Biochemist: This site on TonB, an energy transducer from Gracilimonas sp., mixes greasy side chains with charged groups and exposed backbone. How does a helical minibinder cover the former while satisfying the latter?

The target is MNKSVLLIFLLTFIISCTNGNDNQVFEFIACTEQGAPIEFLKVTEKPTFANGEVIKENAAQYPEMARRNDIEGVVEVSFEITSNGEAHDVYISNGIGGGADETSLSVVQNSQFVPAKFKNNPQCVRTKASVLFELDNPDNVILSLEFND

The starting binder is SEEEAKKLLKASEENGKNLFEEYEEFINSELTEEQKKEGFKILAEAKEKYKKKLEELKELLANGASEQEIRKVVMQGIMILIDARFEIKKVAQ

Structure prediction before any mutation:
């Protein structure tokens, strides 16, 4: 009786994990021209950095002006990841100053990505990244892709 | 140019109107009565944030702000709309 319940629970867990991954779609903003309406598209694979990760440690140098003025926090960057995995139309959506905003633009612009895909077809999507600057750990500026899930 | 800036403002106003209507329809059709309270709270907060962002955009346009400054504010507005969309859909889960 207890072994049968455990087996059913285990099978349900395994099926749920595999079905979720195979059937789940994610919604992103489509790349659009300036002044066009916002459009959403569905993808089966979210974008990543080129190495398949969504976090990059030691992504940039902490700007000297920010360190001297005790400026720390998170820079938010909005940008398009093209179907070729390039960053386009990069903007700071929330900055902290001290050179951190310019550093964050540069690191995103110079990054390579695996694009979002719909059933193996690369898509152009707009996404967001955060760049974390911490005075307690100034040698490790952390770049992260952030998704609305 | 002035024409491009006017186009961005019109697009921002239309995107807000259309998406907030879509969110209201989702709240009414997909949420339970208990969930609707939270859904409409999120929607109202997003409408207020977006209204303020549109006022900021109008002021930048009137003052001849740089294209980069204008685009930054437009993108901040788009993020308000997206964050609200995600938060409202999350209430249904």

Structural biologist: It presents its first and third helices to the target's strands and loops. All structures here are predicted, and each outcome comes from comparing modelled interfaces, with nothing measured.

Biochemist: Take Leu81→Asn, in the binder's third helix. The leucine only grazes target Ile38.

Structural biologist: The modelled interface deteriorates, and the mutant has no reliable pose. So faint a contact hardly explains that; perhaps leucine supports the binder's own fold.

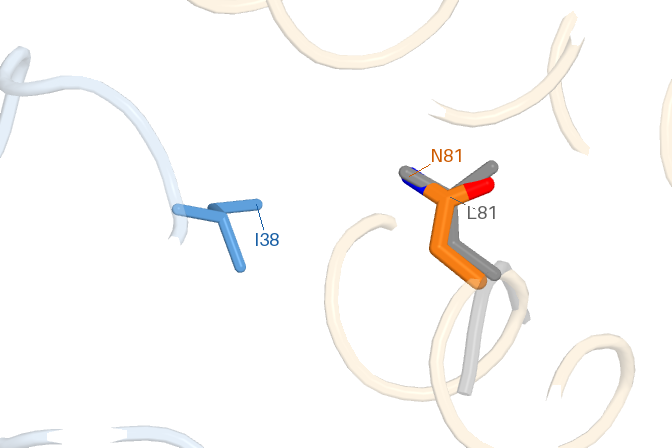
Leu81→Asn beside target Ile38, with the old side chain gray, the new one orange and target residues blue. Here and below, any dashes link polar atoms that lie close in one sampled model; some don't hold up in repeat predictions, and the text doesn't count them.

Biochemist: What about Leu19→Tyr, in the first helix, where leucine rests against target Phe40?

Structural biologist: A large predicted loss. The model cannot place the binder with confidence, possibly because the ring is too bulky.

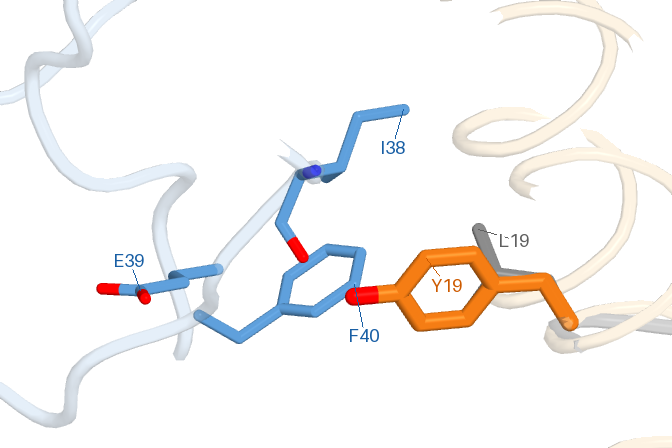
Leu19→Tyr, overlaid on the earlier pose, near target Ile38, Glu39 and Phe40.

Biochemist: And Leu19→Pro, at that same Phe40 contact?

Structural biologist: That mutant is far less likely to bind, by the model, and its placement is uncertain. Proline probably disturbs the helix as well as removing leucine's packing.

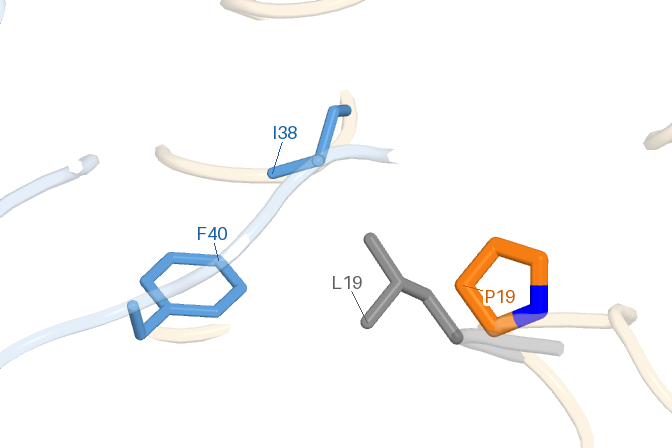
Leu19→Pro, overlaid on the earlier pose, near target Ile38 and Phe40.

Biochemist: Asp83→Lys reverses a charge that brushes target Lys128 and Asn148.

Structural biologist: The prediction hardly moves. The lysine finds no lasting partner, though binder Ile82 now meets target Asn148. Position 83 seems peripheral.

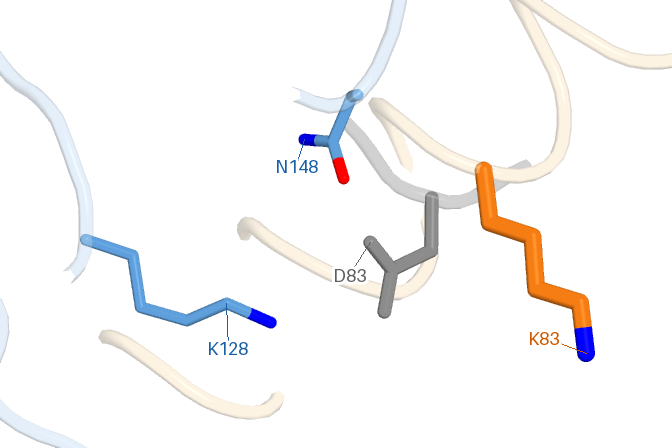
Asp83→Lys with target Lys128 and Asn148.

Biochemist: Binder Arg85 forms a salt bridge with target Glu27 and lies against Phe40. What does Arg85→Lys do?

Structural biologist: It brings a predicted loss. Lysine keeps both interactions, so the contacts leave this unexplained; arginine's broad, flat guanidinium may simply fit better.

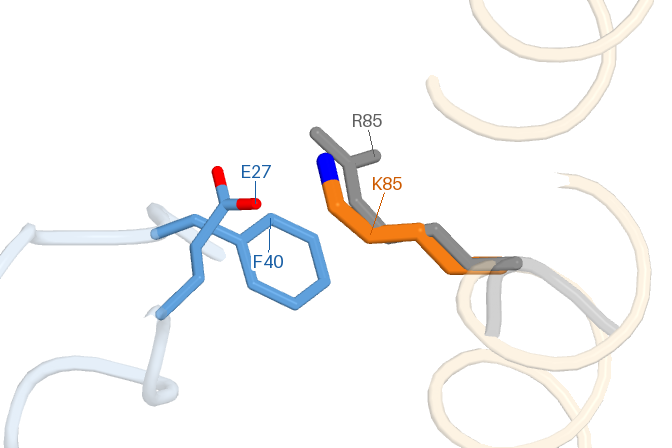
Arg85→Lys with target Glu27 and Phe40.

Biochemist: How does Leu19→Phe fare, replacing the leucine that touches target Phe40?

Structural biologist: The modelled interface deteriorates sharply, with no dependable pose. Tyrosine's hydroxyl therefore seems not to be the issue; leucine's size and shape may be.

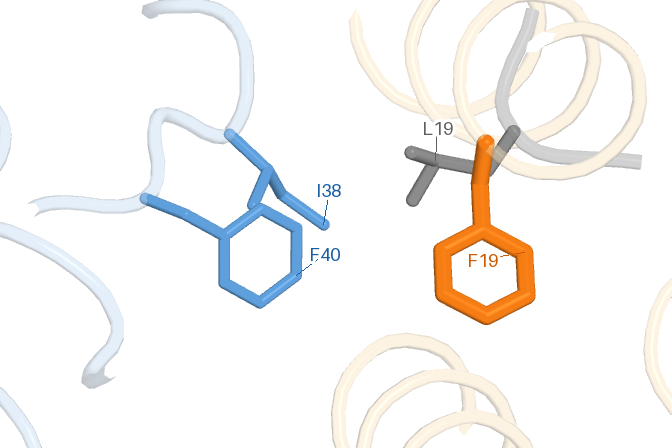
Leu19→Phe near target Ile38 and Phe40.

Biochemist: Consider Lys72→Leu, where lysine only skims target Ile92.

Structural biologist: The predicted interface is about as good as before. Leucine grazes target Ile92 and Ser93, while binder Gln76 loses its hold on Ser93. There seems little here for leucine to bury.

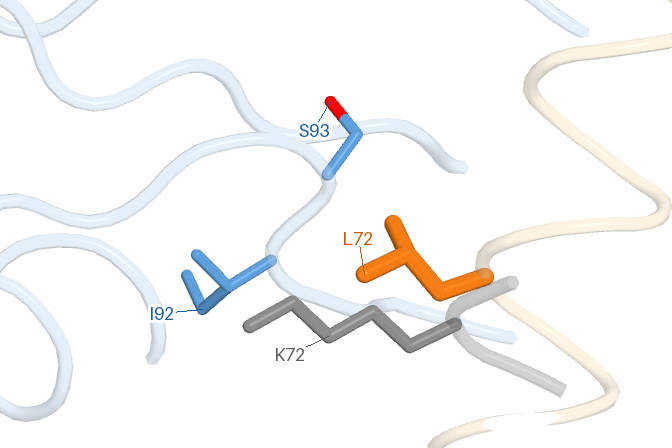
Lys72→Leu with target Ile92 and Ser93.

Biochemist: Leu19→Glu puts a charge where leucine meets target Phe40.

Structural biologist: The model rates it less likely to bind and settles on no pose. Taken together, the substitutions here suggest a need for a moderately sized, helix-friendly aliphatic side chain.

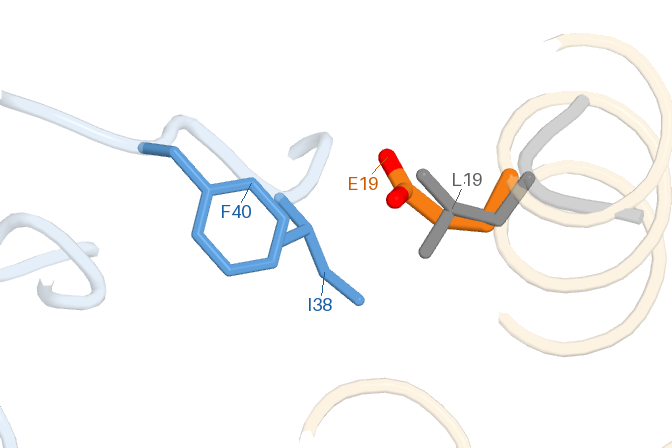
Leu19→Glu near target Ile38 and Phe40.

Biochemist: What of Arg71→Leu? The arginine packs against and hydrogen-bonds to target Gln34 and Tyr91, and pairs with target Asp89, though it sits near the target's positive Arg126.

Structural biologist: The predicted loss is large, and no convincing pose emerges. Leucine cannot make those polar links, which may matter in this version of the binder.

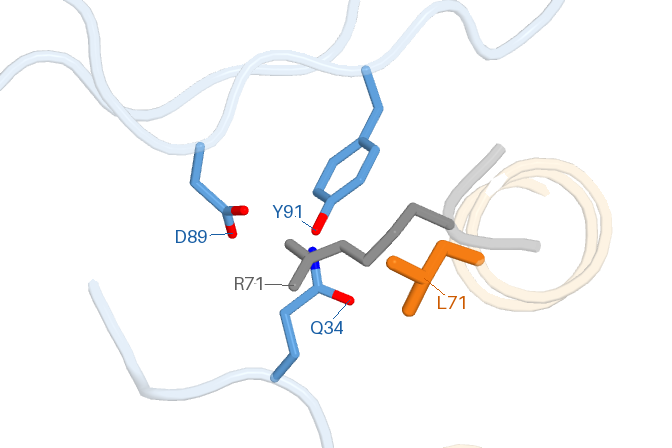
Arg71→Leu near target Gln34, Asp89 and Tyr91.

Biochemist: Ile82→Val trims a side chain that packs against target Ile29.

Structural biologist: The modelled interface improves, making this the current lead. Valine touches both Ile29 and Phe40 of the target, so the smaller group may let the helix settle into that hydrophobic patch.

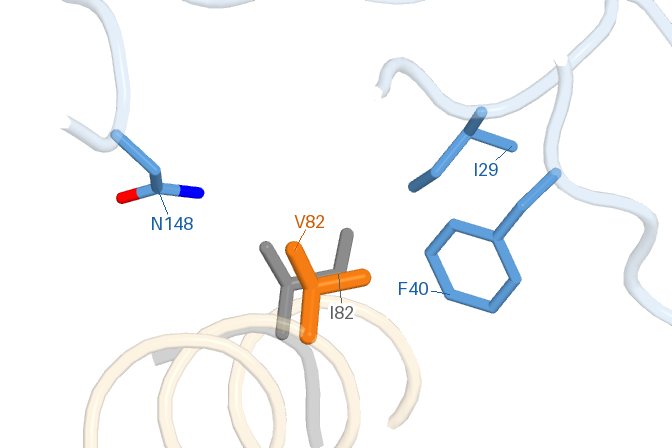
Ile82→Val with target Ile29, Phe40 and Asn148.

Biochemist: In that lead, binder Lys72 lies against target Ser93. What happens with Lys72→Ser?

Structural biologist: The model sees no real difference. Serine hydrogen-bonds to the backbone of target Ile92, and binder Gln68 reaches target Tyr91, but an exposed hydrogen bond may only replace one to water.

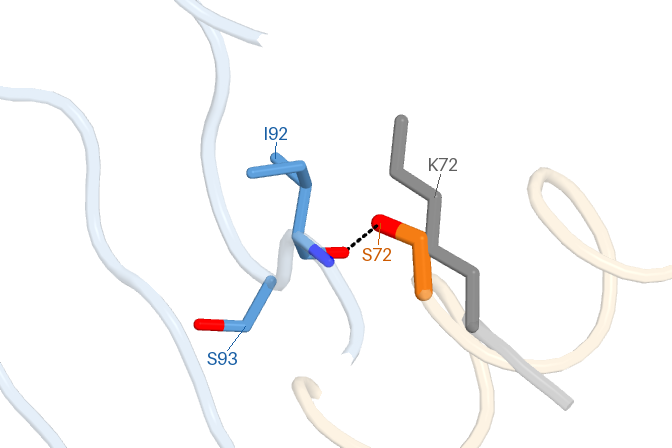
Lys72→Ser with target Ile92 and Ser93.

Biochemist: And Met75→Asp, where methionine leans on target Arg126?

Structural biologist: A predicted gain, and it joins Val82 in the current lead. Aspartate hydrogen-bonds to target Tyr91 and packs against it and Ser93. The first helix gains a contact with target Pro37 but loses those with Gln34 and Gly35, and binder Arg71 drops its hydrogen bond to Gln34. An acid plausibly suits this polar, positively charged neighborhood.

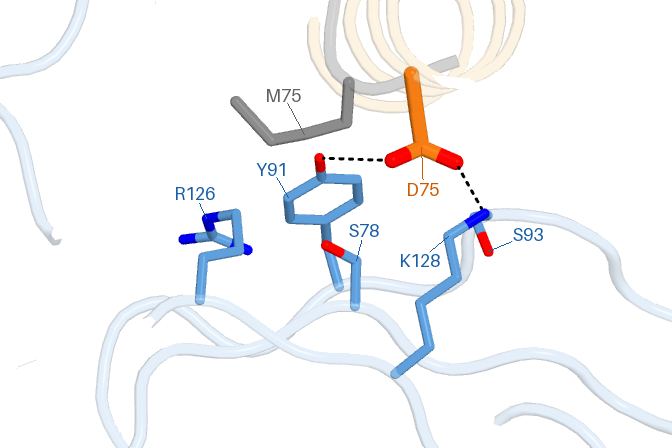
Met75→Asp with target Ser78, Tyr91, Ser93, Arg126 and Lys128.

Biochemist: Met79→Trp enlarges a residue that touches target Lys128.

Structural biologist: This mutant is more likely to bind, by the model, and becomes the current lead. Tryptophan spreads over target Ile29, Ser78, Arg126, Thr127 and Lys128, hydrogen-bonding to Ser78. The first helix regains target Gln34 and Gly35, while binder Arg71 loses its salt bridge. The indole probably fills space that methionine leaves open, while offering a polar NH.

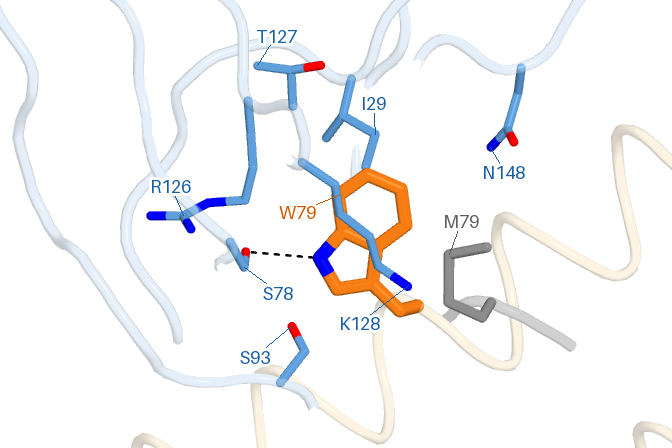
Met79→Trp with target Ile29, Ser78, Ser93, Arg126, Thr127, Lys128 and Asn148.

Biochemist: Binder Lys89 forms a salt bridge with target Glu27. How about Lys89→Glu?

Structural biologist: The modelled interface holds level, even though glutamate now sits near a like charge. Water may screen charges at this end of the helix.

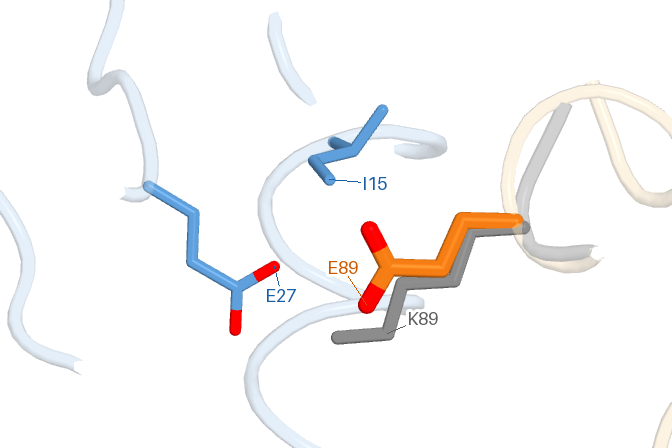
Lys89→Glu with target Ile15 and Glu27, the old binder overlaid on the new pose.

Biochemist: Phe86→Val replaces a ring lying against target Glu27 and Asn148.

Structural biologist: The result is a predicted loss. Valine touches only Asn148. Polar links to target Asp89 and Ser93 appear elsewhere, but contacts with target Gln34 and Ala36 slip. The ring's breadth may help seat the helix.

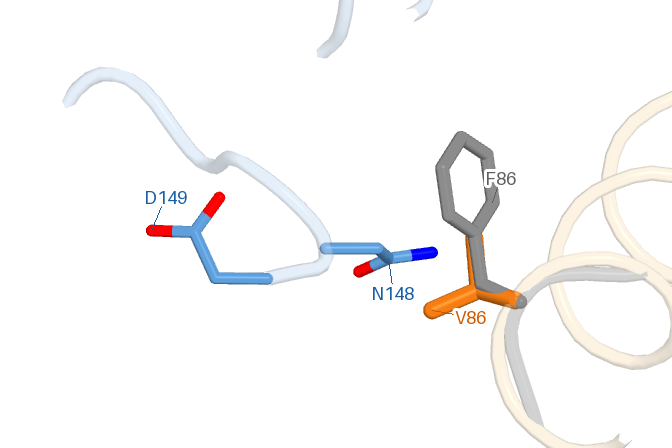
Phe86→Val with target Asn148 and Asp149, the old binder overlaid on the new pose.

Biochemist: What about Arg71→Pro? The arginine now hydrogen-bonds to target Gln34, also through backbone, and packs against Gln34 and Tyr91.

Structural biologist: The prediction is essentially unchanged. Proline keeps the backbone hydrogen bond and the Tyr91 packing. With Asp75, Trp79 and Val82 present, the binder may rely less on arginine, although leucine and proline are never compared in the same background.

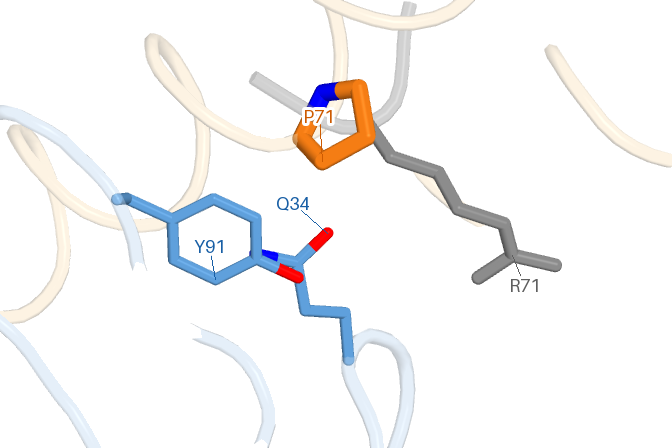
Arg71→Pro with target Gln34 and Tyr91.

Biochemist: And Lys72→Asn, with lysine now just brushing target Tyr91 and Ile92?

Structural biologist: Neither a predicted gain nor a loss. Asparagine brushes the same residues, while binder Asp75 and Gln76 pick up contacts with target Ser93. Position 72 appears indifferent to the side chains tried.

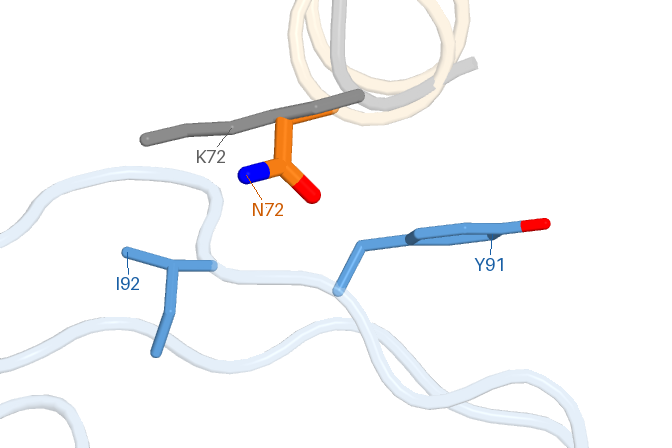
Lys72→Asn with target Tyr91 and Ile92.

Biochemist: Phe86→Tyr adds a hydroxyl to the ring beside target Glu27 and Asn148.

Structural biologist: By the model, binding is about as likely as before. Tyrosine leaves Glu27, packs against target Asn148 and Asp149, and hydrogen-bonds to the Asp149 backbone. Keeping a ring seems to count for more than the hydroxyl.

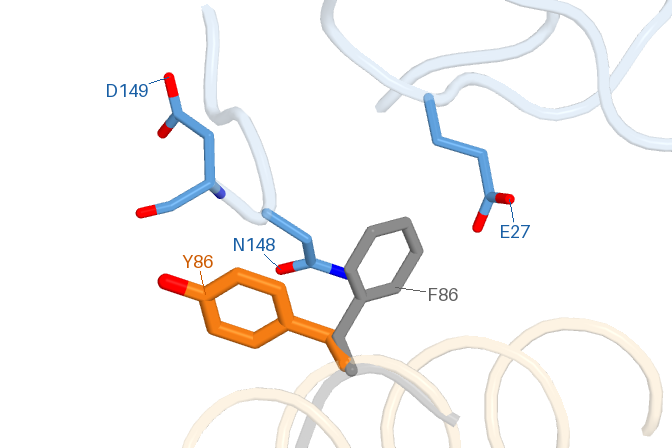
Phe86→Tyr with target Glu27, Asn148 and Asp149.

Biochemist: Which design comes out best overall?

Structural biologist: The one carrying Ile82→Val, Met75→Asp and Met79→Trp. Its modelled interface is far better than the starting one, and is predicted with confidence.

Its sequence is SEEEAKKLLKASEENGKNLFEEYEEFINSELTEEQKKEGFKILAEAKEKYKKKLEELKELLANGASEQEIRKVVDQGIWILVDARFEIKKVAQ

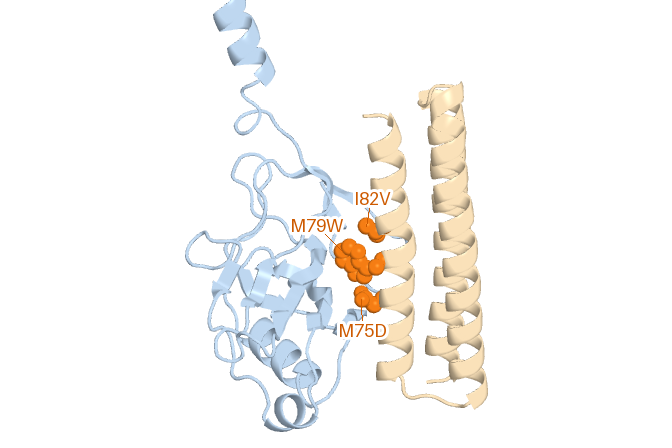
The whole final complex, with the target pale blue, the binder pale orange and side chains that differ from the start as orange spheres.

Biochemist: So what does this target want from a binder?

Structural biologist: The predictions favor a third helix that matches the chemistry beneath it. In the final model, binder Asp75 pairs with target Arg126 and hydrogen-bonds to Ser78, Trp79 lies broadly across the strands, and the compact Val82 meets target Ile29 and Phe40. Binder position 85 prefers arginine to lysine beside target Glu27, and position 86 suits an aromatic ring by target Asn148. From the first helix, Asn15 hydrogen-bonds to the backbone of target Ala36 and Ile38, and Leu19 packs against Ile38.

The predictions argue against rings, proline or an acid at binder position 19, asparagine at 81, valine at 86 and, at least in the starting design, leucine at 71. Binder positions 72, 83 and 89 tolerate the substitutions tried, so the model favors attention to central fit over extra polar contacts at the rim.